# How a Four-Helix Minibinder Meets a DUF2442 Domain

The surface in question is mostly the face of a β-sheet. Its strands offer small and greasy side chains, including alanines, a cysteine and a run of leucines, and an acidic loop with a proline in it sits at one edge. Further along, a short helix and a loop carrying a serine and a phenylalanine extend the patch. The target is a DUF2442 domain-containing protein from Bacillota, and the binder is a 93-residue minibinder: a long N-terminal loop followed by four helices. The structures and the verdicts below are all computed, a model's opinion of each interface and not a laboratory measurement.

Target sequence: MAKISYVATCADPEGGTLGTLLDIHFHNGQVLLLSLKSKQDDPDFLRLYRNGKLSFPETDGEGIYWRDGPRLSLSEVMEMARET

Starting binder sequence: GEERAGVVVRFRRPGRALRPGRADPRRAASLPDEVAEALARVFVERFREARRRGLSRFEAMEEAAEAMEDPLRRHRIDYHDLQVAFLLWLRRR

Computed backbone of the complex, before any changes:
Amino acid sequence: MAKISYVATCADPEGGTLGTLLDIHFHNGQVLLLSLKSKQDDPDFLRLYRNGKLSFPETDGEGIYWRDGPRLSLSEVMEMARET
Amino acid sequence: GEERAGVVVRFRRPGRALRPGRADPRRAASLPDEVAEALARVFVERFREARRRGLSRFEAMEEAAEAMEDPLRRHRIDYHDLQVAFLLWLRRR
């Protein structure tokens, strides 16, 4: 499984309350656009949205996290990507 | 619908419109709201046009991002800064 190189955010016009896509770039050059719509009822993600921090995820190569906030492991990212 | 909430399913190599980089938080926050709104409307309209033509969400995102190249150049705005400014503006609405 390739490791995450970096993550950015962009608007998701079909993204519900959070309105956010994660633009996930892997070291092998692949890109995954992952909507956060499935997290629209999660209190931690709603807090990030309300305080303006949702737009600033970070990565350690093996997951995506927010300072003082939730973490999405690479396994969770892949599961979210496959659940549709 | 084929696509479920929360997921754009495709792994693919980046197109020209999905670019390396990320926003500078201070720069994104300093964009005037009227500029961010005007550019965001271009992005959303092009996305929706692509979707009406039957393109996937991923393809529509690529077309919308590509459509932003000239407007962003004219305003001297970074693509990722705009995306964050747009998200911050949406939160306030």

In the starting model, helix 4 of the binder lies along the target's Cys10 and Ala11, with Gln83 and Leu87 against that strand and Val84 over the target's Ser55 and Phe56. At the acidic loop, binder residues Arg51 and Arg57 form salt bridges with the target's Glu14, and Arg57 also pairs with Asp12. Binder Phe47 rests on the target's Pro13 and Glu14. The binder's N-terminal loop runs near the target's Leu33 strand and its C-terminal end.

## The loop leading into helix 1

The first mutant changes arginine 19 to proline, in the binder's long loop. It is predicted to be beneficial, and the substitution is carried forward. The contacts at the site explain little of this. Arg19 only grazes the target's Tyr6, and Pro19 only grazes the target's Asp23. Nearby, binder Arg12 gains contact with the target's Val31 and binder Arg22 with Ala8, while binder Arg4 loses Thr84 and binder Met61 loses Leu33. Proline restricts the backbone, so a steadier loop is one possible reason.

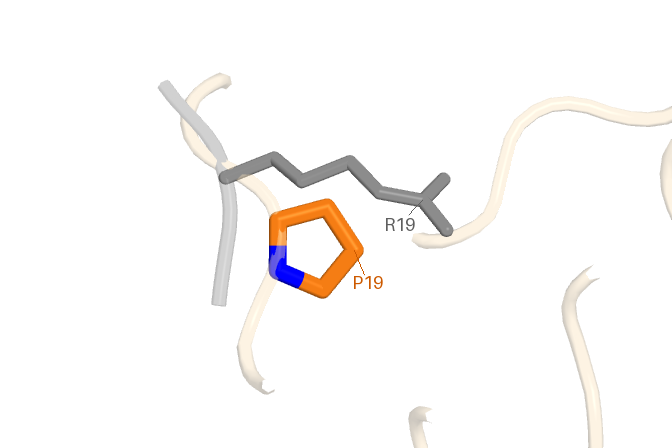
Close-up of the arginine 19 to proline substitution, with the old side chain in gray, the new one in orange and no target residue close enough to be drawn (target residues are blue throughout). Only one of the repeated predictions is pictured each time, with dashes for its possible hydrogen bonds; a bond that most other predictions lack is treated as absent in the text.

## Helix 4 over Ser55 and Phe56

The next mutant changes valine 84 to tyrosine, on helix 4 of the binder. The substitution is predicted to be deleterious, so valine stays. Both side chains touch the same target residues, Ser55 and Phe56, so the direct contacts do not show the problem. The changes lie elsewhere: binder Leu18 moves from the target's Leu33 to Asp23, the backbone hydrogen bond from binder Gly21 to the target's Tyr6 disappears, and binder Arg22 leaves Ala8. Tyrosine is much larger than valine, and its bulk may be what disturbs these neighbors.

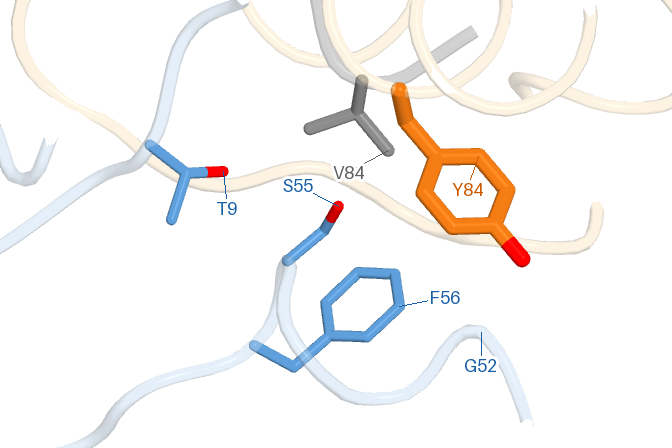
Close-up of the valine 84 to tyrosine substitution, with the target's Thr9, Gly52, Ser55 and Phe56.

## The N-terminal loop beside the target's C-terminal end

Here valine 7, in the binder's N-terminal loop, becomes leucine. This mutant is predicted to be neutral, and the best design so far is unchanged. Val7 lies against the target's Leu34, Met80 and Ala81. Leu7 makes only light contact with Leu34, Ser35, Ala81 and Thr84, and binder Arg12 loses its contact with the target's Val31. The two side chains are both greasy and similar in size, which probably explains why so little changes overall.

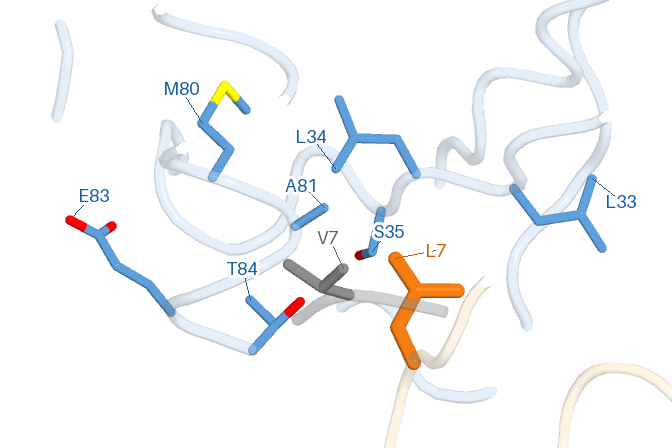
Close-up of the valine 7 to leucine substitution, with the target's Leu33, Leu34, Ser35, Met80, Ala81, Glu83 and Thr84.

## Helices 2 and 4 between the acidic loop and the Cys10 strand

One mutant combines three substitutions: phenylalanine 47 to asparagine and arginine 51 to phenylalanine on helix 2, and glutamine 83 to leucine on helix 4. Together they are predicted to be strongly deleterious, and none is kept. In the best design so far, Phe47 covers the target's Pro13 and Glu14, Arg51 forms a salt bridge with Glu14, and Gln83 sits on Cys10 while its side chain hydrogen-bonds to the backbone of Ala11. The model cannot place the mutant with any certainty, so its new contacts cannot be read. Losing the positive charge opposite Glu14 is a plausible part of the cost, but the three changes cannot be separated.

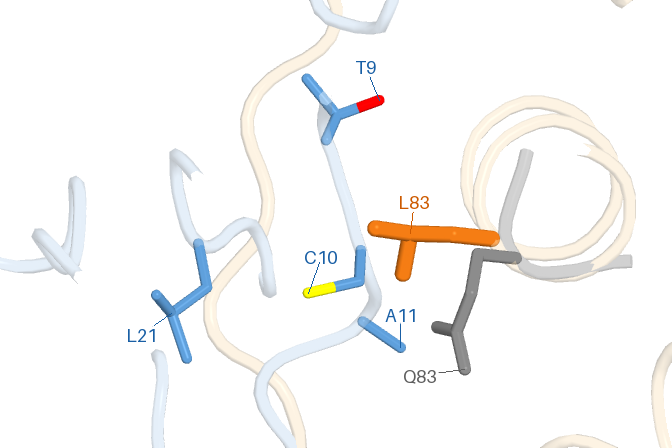
Close-up of the glutamine 83 to leucine substitution, with the variant laid onto the earlier design's pose and the target's Thr9, Cys10, Ala11 and Leu21 drawn.

Another mutant joins arginine 22 to isoleucine in the loop, phenylalanine 47 to isoleucine on helix 2 and tyrosine 79 to leucine on helix 4. It, too, is predicted to be strongly deleterious, and the best design so far stands. Before the change, Arg22 rests on the target's Ala8, Phe47 on Pro13 and Glu14, and Tyr79 lightly against Cys10. Afterwards the model again offers no placement to trust. Two aromatic rings are lost at once, which may matter, though the blame cannot be divided among the three substitutions.

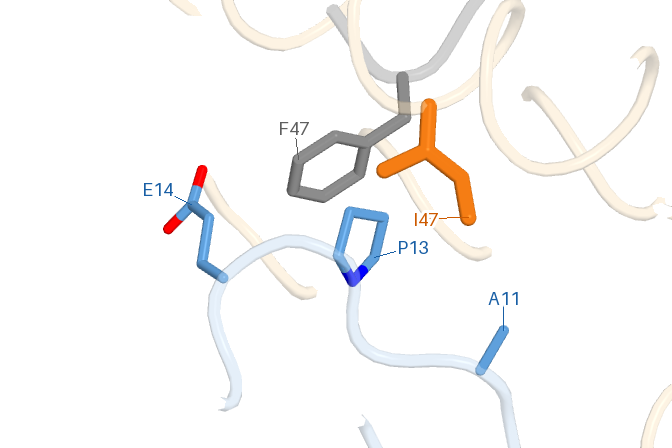
Close-up of the phenylalanine 47 to isoleucine substitution, with the target's Ala11, Pro13 and Glu14.

## Outlying positions in the N-terminal loop

Arginine 4, near the start of the binder, is changed to aspartate. The mutant is predicted to be neutral despite the reversal of charge, and it is not carried forward. Arg4 lies against the target's Glu83, whereas Asp4 has no lasting contact with the target. Binder Arg12 also loses the target's Val31. The likely inference is that the predicted interface depends little on a charge at this outlying position.

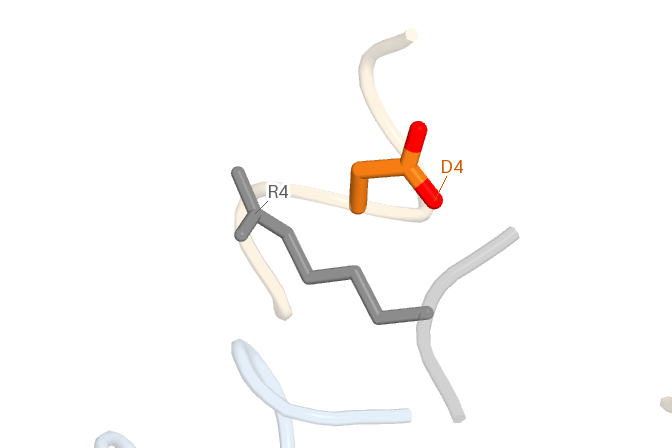
Close-up of the arginine 4 to aspartate substitution, with the old binder laid onto the new pose and no target residue close enough to be drawn.

Further along the same loop, proline 14 is replaced by glutamine. This substitution is also predicted to be neutral, leaving the best design so far as it was. Neither Pro14 nor Gln14 keeps a lasting contact with the target, which fits the lack of effect.

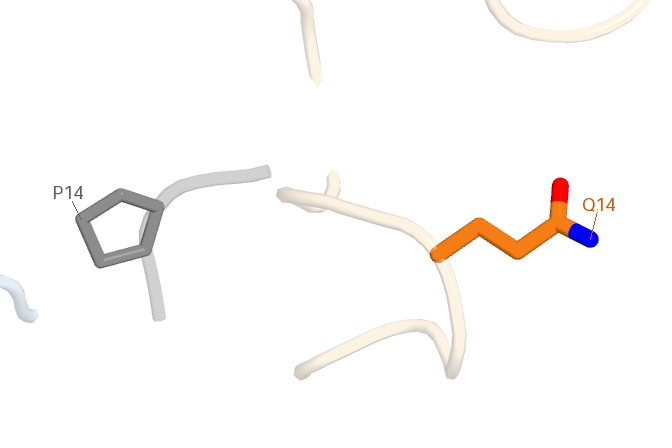
Close-up of the proline 14 to glutamine substitution, with the old binder laid onto the new pose and no target residue close enough to be drawn.

## The Tyr6 strand and the arginines facing Glu14

Three substitutions come together in this mutant: proline 20 to methionine and arginine 22 to phenylalanine in the loop, and arginine 51 to isoleucine on helix 2. The combination is predicted to be deleterious and is dropped. Met20 settles more firmly on the target's Tyr6 than Pro20 does, though Pro20 also brushes His25. Phe22 touches Val7 and Ala8 only lightly, where Arg22 has a fuller contact with Ala8. Ile51 has no lasting contact, so the salt bridge to Glu14 is gone. New contacts from binder Val44, Phe58 and Met61 do not rescue the prediction. An uncharged side chain cannot pair with Glu14, a likely contributor, but the set does not isolate it.

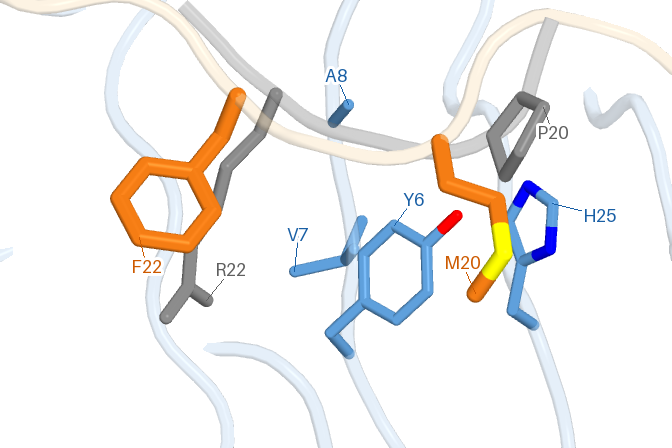
Close-up of the proline 20 to methionine and arginine 22 to phenylalanine substitutions, with the target's Tyr6, Val7, Ala8 and His25.

The next mutant changes arginine 13 to glutamate in the loop, arginine 51 to serine on helix 2 and arginine 57 to histidine on helix 3. As a group these are predicted to be deleterious, and the arginines remain. Position 13 has no lasting target contact in either form. Ser51 loses the salt bridge with the target's Glu14. His57 keeps a hydrogen bond to Asp12 but gives up the salt bridges with Asp12 and Glu14. Weaker charge pairing with the acidic loop is the likeliest reason, though which arginine matters more is not resolved.

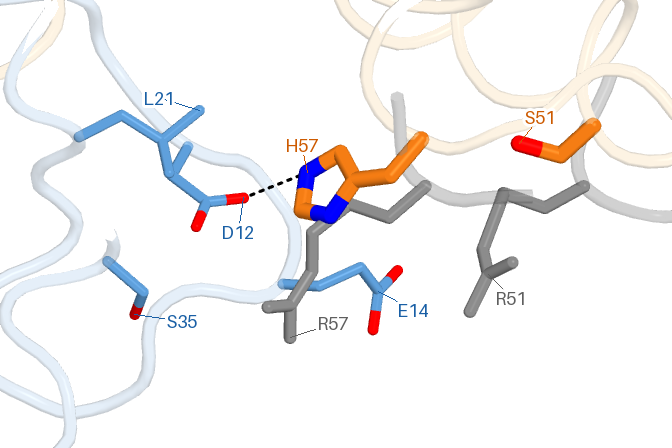
Close-up of the arginine 51 to serine and arginine 57 to histidine substitutions, with the target's Asp12, Glu14, Leu21 and Ser35.

## Helix 2 beside Ala11, Asp12 and Pro13

Alanine 40, on helix 2 of the binder, is changed to tyrosine. The mutant is predicted to be strongly beneficial, and Tyr40 joins Pro19 in the best design so far. Ala40 has no lasting contact with the target, while Tyr40 lightly touches Ala11, Asp12 and Pro13. Elsewhere, the backbone of binder Arg10 now hydrogen-bonds with the backbone of the target's Val31, binder Val44 reaches Pro13 and binder Phe58 reaches Val31. Some loop contacts are lost in exchange, from binder Leu18, Gly21 and Arg22. A larger aromatic side chain can reach a surface that alanine cannot, which probably helps, but such light direct contact hardly accounts for the size of the effect.

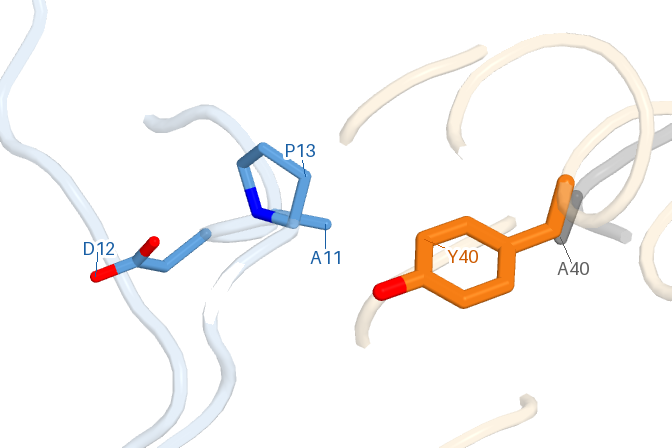
Close-up of the alanine 40 to tyrosine substitution, with the target's Ala11, Asp12 and Pro13.

## Helix 4 along the Cys10 strand

This mutant carries phenylalanine 43 to leucine on helix 2, with glutamine 83 to asparagine and leucine 87 to phenylalanine on helix 4. Its combined effect is predicted to be strongly deleterious, and all three are discarded. Leu43 grazes the target's Ala11 just as Phe43 does, and Asn83 retains both the contact with Cys10 and the hydrogen bond to the backbone of Ala11. The clearest change is at position 87: Leu87 lies across Thr9, Cys10, Ala11 and Thr20, whereas Phe87 sits on Tyr49 instead. The larger ring may not fit where leucine did, although the grouping leaves this unproven.

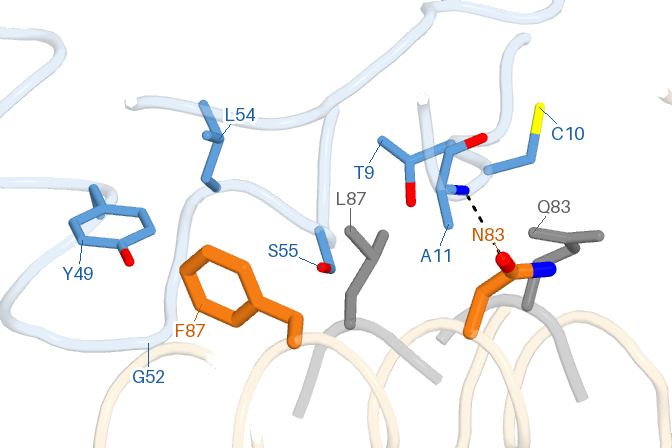
Close-up of the glutamine 83 to asparagine and leucine 87 to phenylalanine substitutions, with the target's Thr9, Cys10, Ala11, Tyr49, Gly52, Leu54 and Ser55.

Tyrosine 79, also on helix 4, is then changed to asparagine by itself. The substitution is predicted to be deleterious, so the tyrosine is retained. Tyr79 rests on the target's Cys10, and Asn79 has no lasting contact. Binder His80 loses its hydrogen bond to the target's Asp23, and binder Met61 loses Pro13. A salt bridge between binder Arg51 and Glu14 appears but does not make up the difference. The small, polar asparagine probably cannot replace the aromatic surface of tyrosine here.

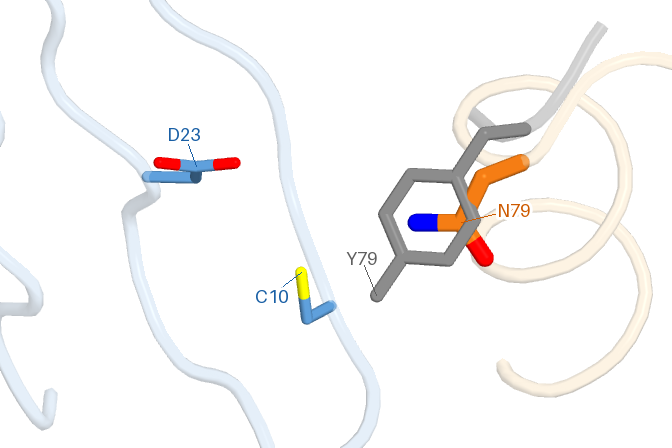
Close-up of the tyrosine 79 to asparagine substitution, with the target's Cys10 and Asp23.

In a further mutant, arginine 10 becomes lysine in the loop, tyrosine 40 becomes leucine on helix 2 and leucine 87 becomes glycine on helix 4. The trio is predicted to be strongly deleterious, and the best design so far is kept. The whole binder shifts on the target. Lys10 loses the backbone hydrogen bond with Val31, Leu40 touches only Ala11, and Gly87 leaves the Cys10 strand for a slight contact with Ser55. Glycine has no side chain to cover that greasy strand, a probable contributor, but the shift and the grouping prevent a firm assignment.

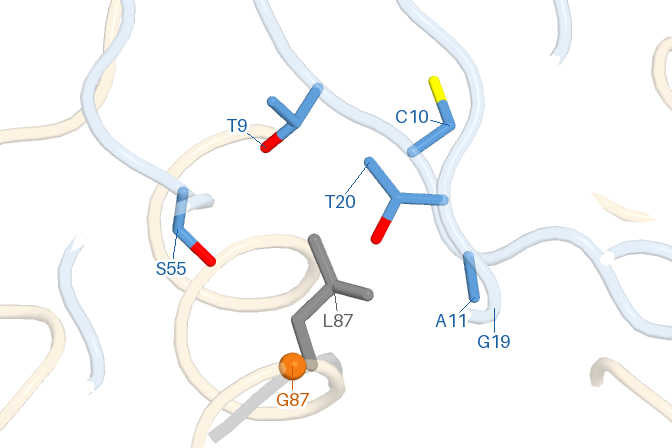
Close-up of the leucine 87 to glycine substitution, with the target's Thr9, Cys10, Ala11, Gly19, Thr20 and Ser55.

## The acidic loop from helices 2 and 3

Tyrosine 40 to phenylalanine on helix 2, arginine 57 to methionine on helix 3 and valine 84 to alanine on helix 4 make up the next mutant. The set is predicted to be deleterious and goes no further. Phe40 sits on the target's Ala11 but no longer touches Asp12 or Pro13. Met57 keeps light contact with the acidic loop without the salt bridges to Asp12 and Glu14. Ala84 still meets Phe56 but not Ser55. Methionine's lack of charge is a reasonable suspect, though the other two substitutions may share the cost.

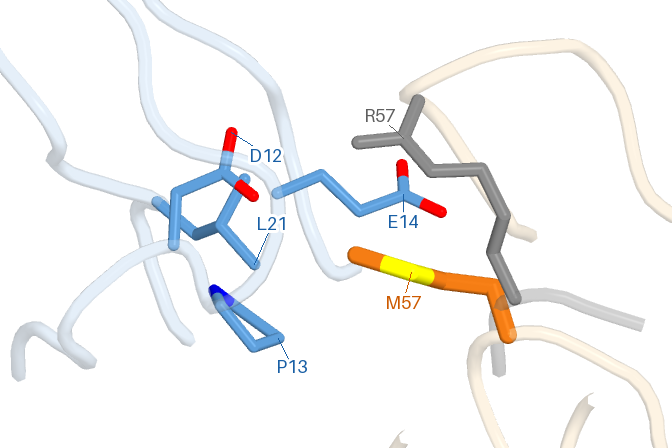
Close-up of the arginine 57 to methionine substitution, with the target's Asp12, Pro13, Glu14 and Leu21.

The mutant that follows combines valine 8 to alanine in the N-terminal loop, phenylalanine 47 to tyrosine on helix 2 and aspartate 78 to threonine in the loop before helix 4. Together they are predicted to be beneficial, and all three enter the best design so far. Tyr47 keeps the contact of Phe47 with the target's Pro13 and Glu14 and adds a hydrogen bond to Glu14. Binder Arg51 also forms its salt bridge with Glu14. Ala8 still grazes Leu32 and Leu33, while position 78 has no lasting contact before or after. The added polar group on the ring at position 47 is the most visible candidate for the gain, but it was not tested alone.

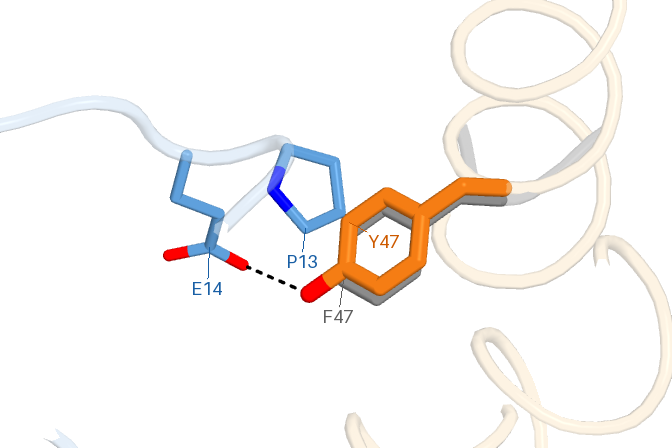
Close-up of the phenylalanine 47 to tyrosine substitution, with the target's Pro13 and Glu14.

## The Cys10 and Leu33 strands

Glutamine 83, on helix 4, is replaced by isoleucine with nothing else altered. The mutant is predicted to be strongly deleterious, and glutamine is kept. Ile83 still rests on the target's Cys10 but loses the hydrogen bond to the backbone of Ala11. Contacts from binder Val44 to Pro13, Phe58 to Val31 and Met61 to Leu33 go as well. Isoleucine's side chain cannot hydrogen-bond, which is the likely root of the loss.

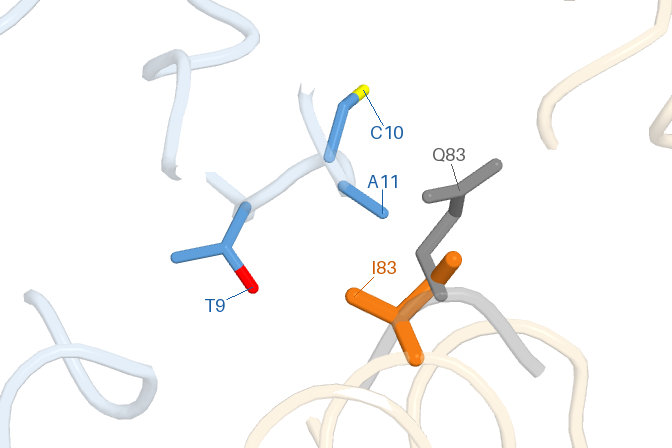
Close-up of the glutamine 83 to isoleucine substitution, with the target's Thr9, Cys10 and Ala11.

Alanine 8, in the N-terminal loop, is changed back to valine. This is predicted to be neutral, and alanine stays in the best design so far. Ala8 lightly touches the target's Leu32 and Leu33, while Val8 forms a backbone-to-backbone hydrogen bond with Leu33. That extra bond brings no predicted advantage. The similar standing of the two residues also suggests that alanine 8 contributed little to the gain it arrived with.

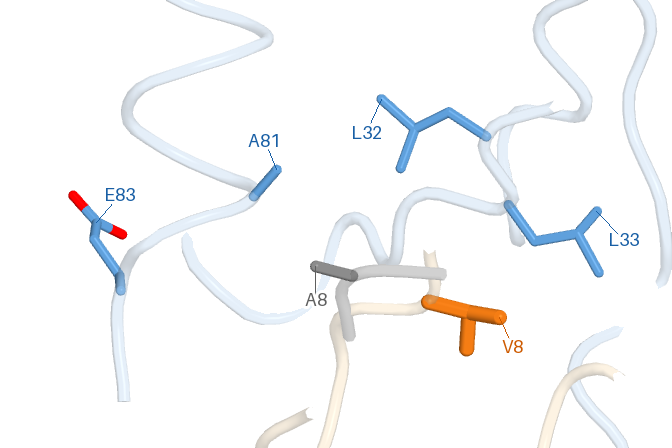
Close-up of the alanine 8 to valine substitution, with the target's Leu32, Leu33, Ala81 and Glu83.

## The finished interface

The overall best design carries proline 19, tyrosine 40, alanine 8, tyrosine 47 and threonine 78. It is predicted to be far better than the starting design, with a confidently modeled interface.

Final binder sequence: GEERAGVAVRFRRPGRALPPGRADPRRAASLPDEVAEALYRVFVERYREARRRGLSRFEAMEEAAEAMEDPLRRHRITYHDLQVAFLLWLRRR

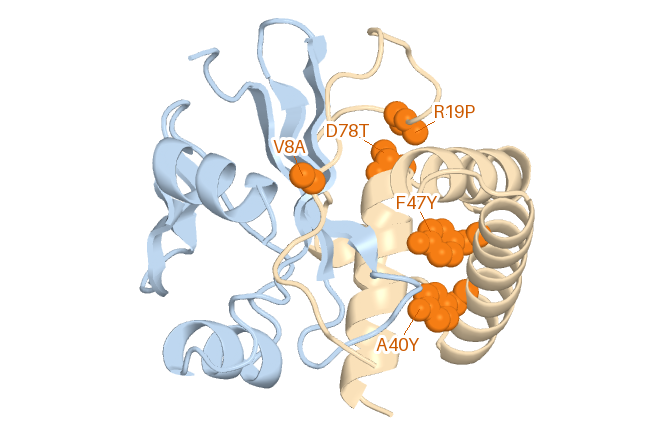
The whole final complex, with the target in pale blue, the binder in pale orange and the side chains that differ from the start shown as orange spheres.

## What this target wants from a binder

The predictions favor a helix laid along the target's Cys10 strand with a polar side chain at its center. Binder Gln83 is the clearest case: isoleucine alone is strongly deleterious, and the groups containing leucine or asparagine fare just as badly. Because asparagine keeps the modeled hydrogen bond, that bond may not be the whole story. Beside it, position 79 favors tyrosine over asparagine. Position 87 appears to want leucine, since phenylalanine and glycine both appear in failing groups, though neither was tested alone. At position 84, valine is preferred to tyrosine, and alanine remains unresolved.

The acidic loop appears to call for positive charge. Every group that removes Arg51 or Arg57 is predicted to be worse, so both are best kept, even though neither was isolated. Aromatic side chains suit helix 2 nearby: tyrosine 40 is strongly favored over alanine, and tyrosine 47 belongs to a beneficial group, while asparagine and isoleucine at 47 belong to strongly deleterious ones.

The N-terminal loop is more forgiving. Single changes at positions 4, 7, 8 and 14 are predicted to be neutral, while proline 19 helps for reasons the contacts do not reveal. What the predictions advise against is greasy replacement of Gln83, oversized side chains at position 84 and loss of the aromatic ring at position 79, and they give good reason for caution before removing the arginines that face Glu14.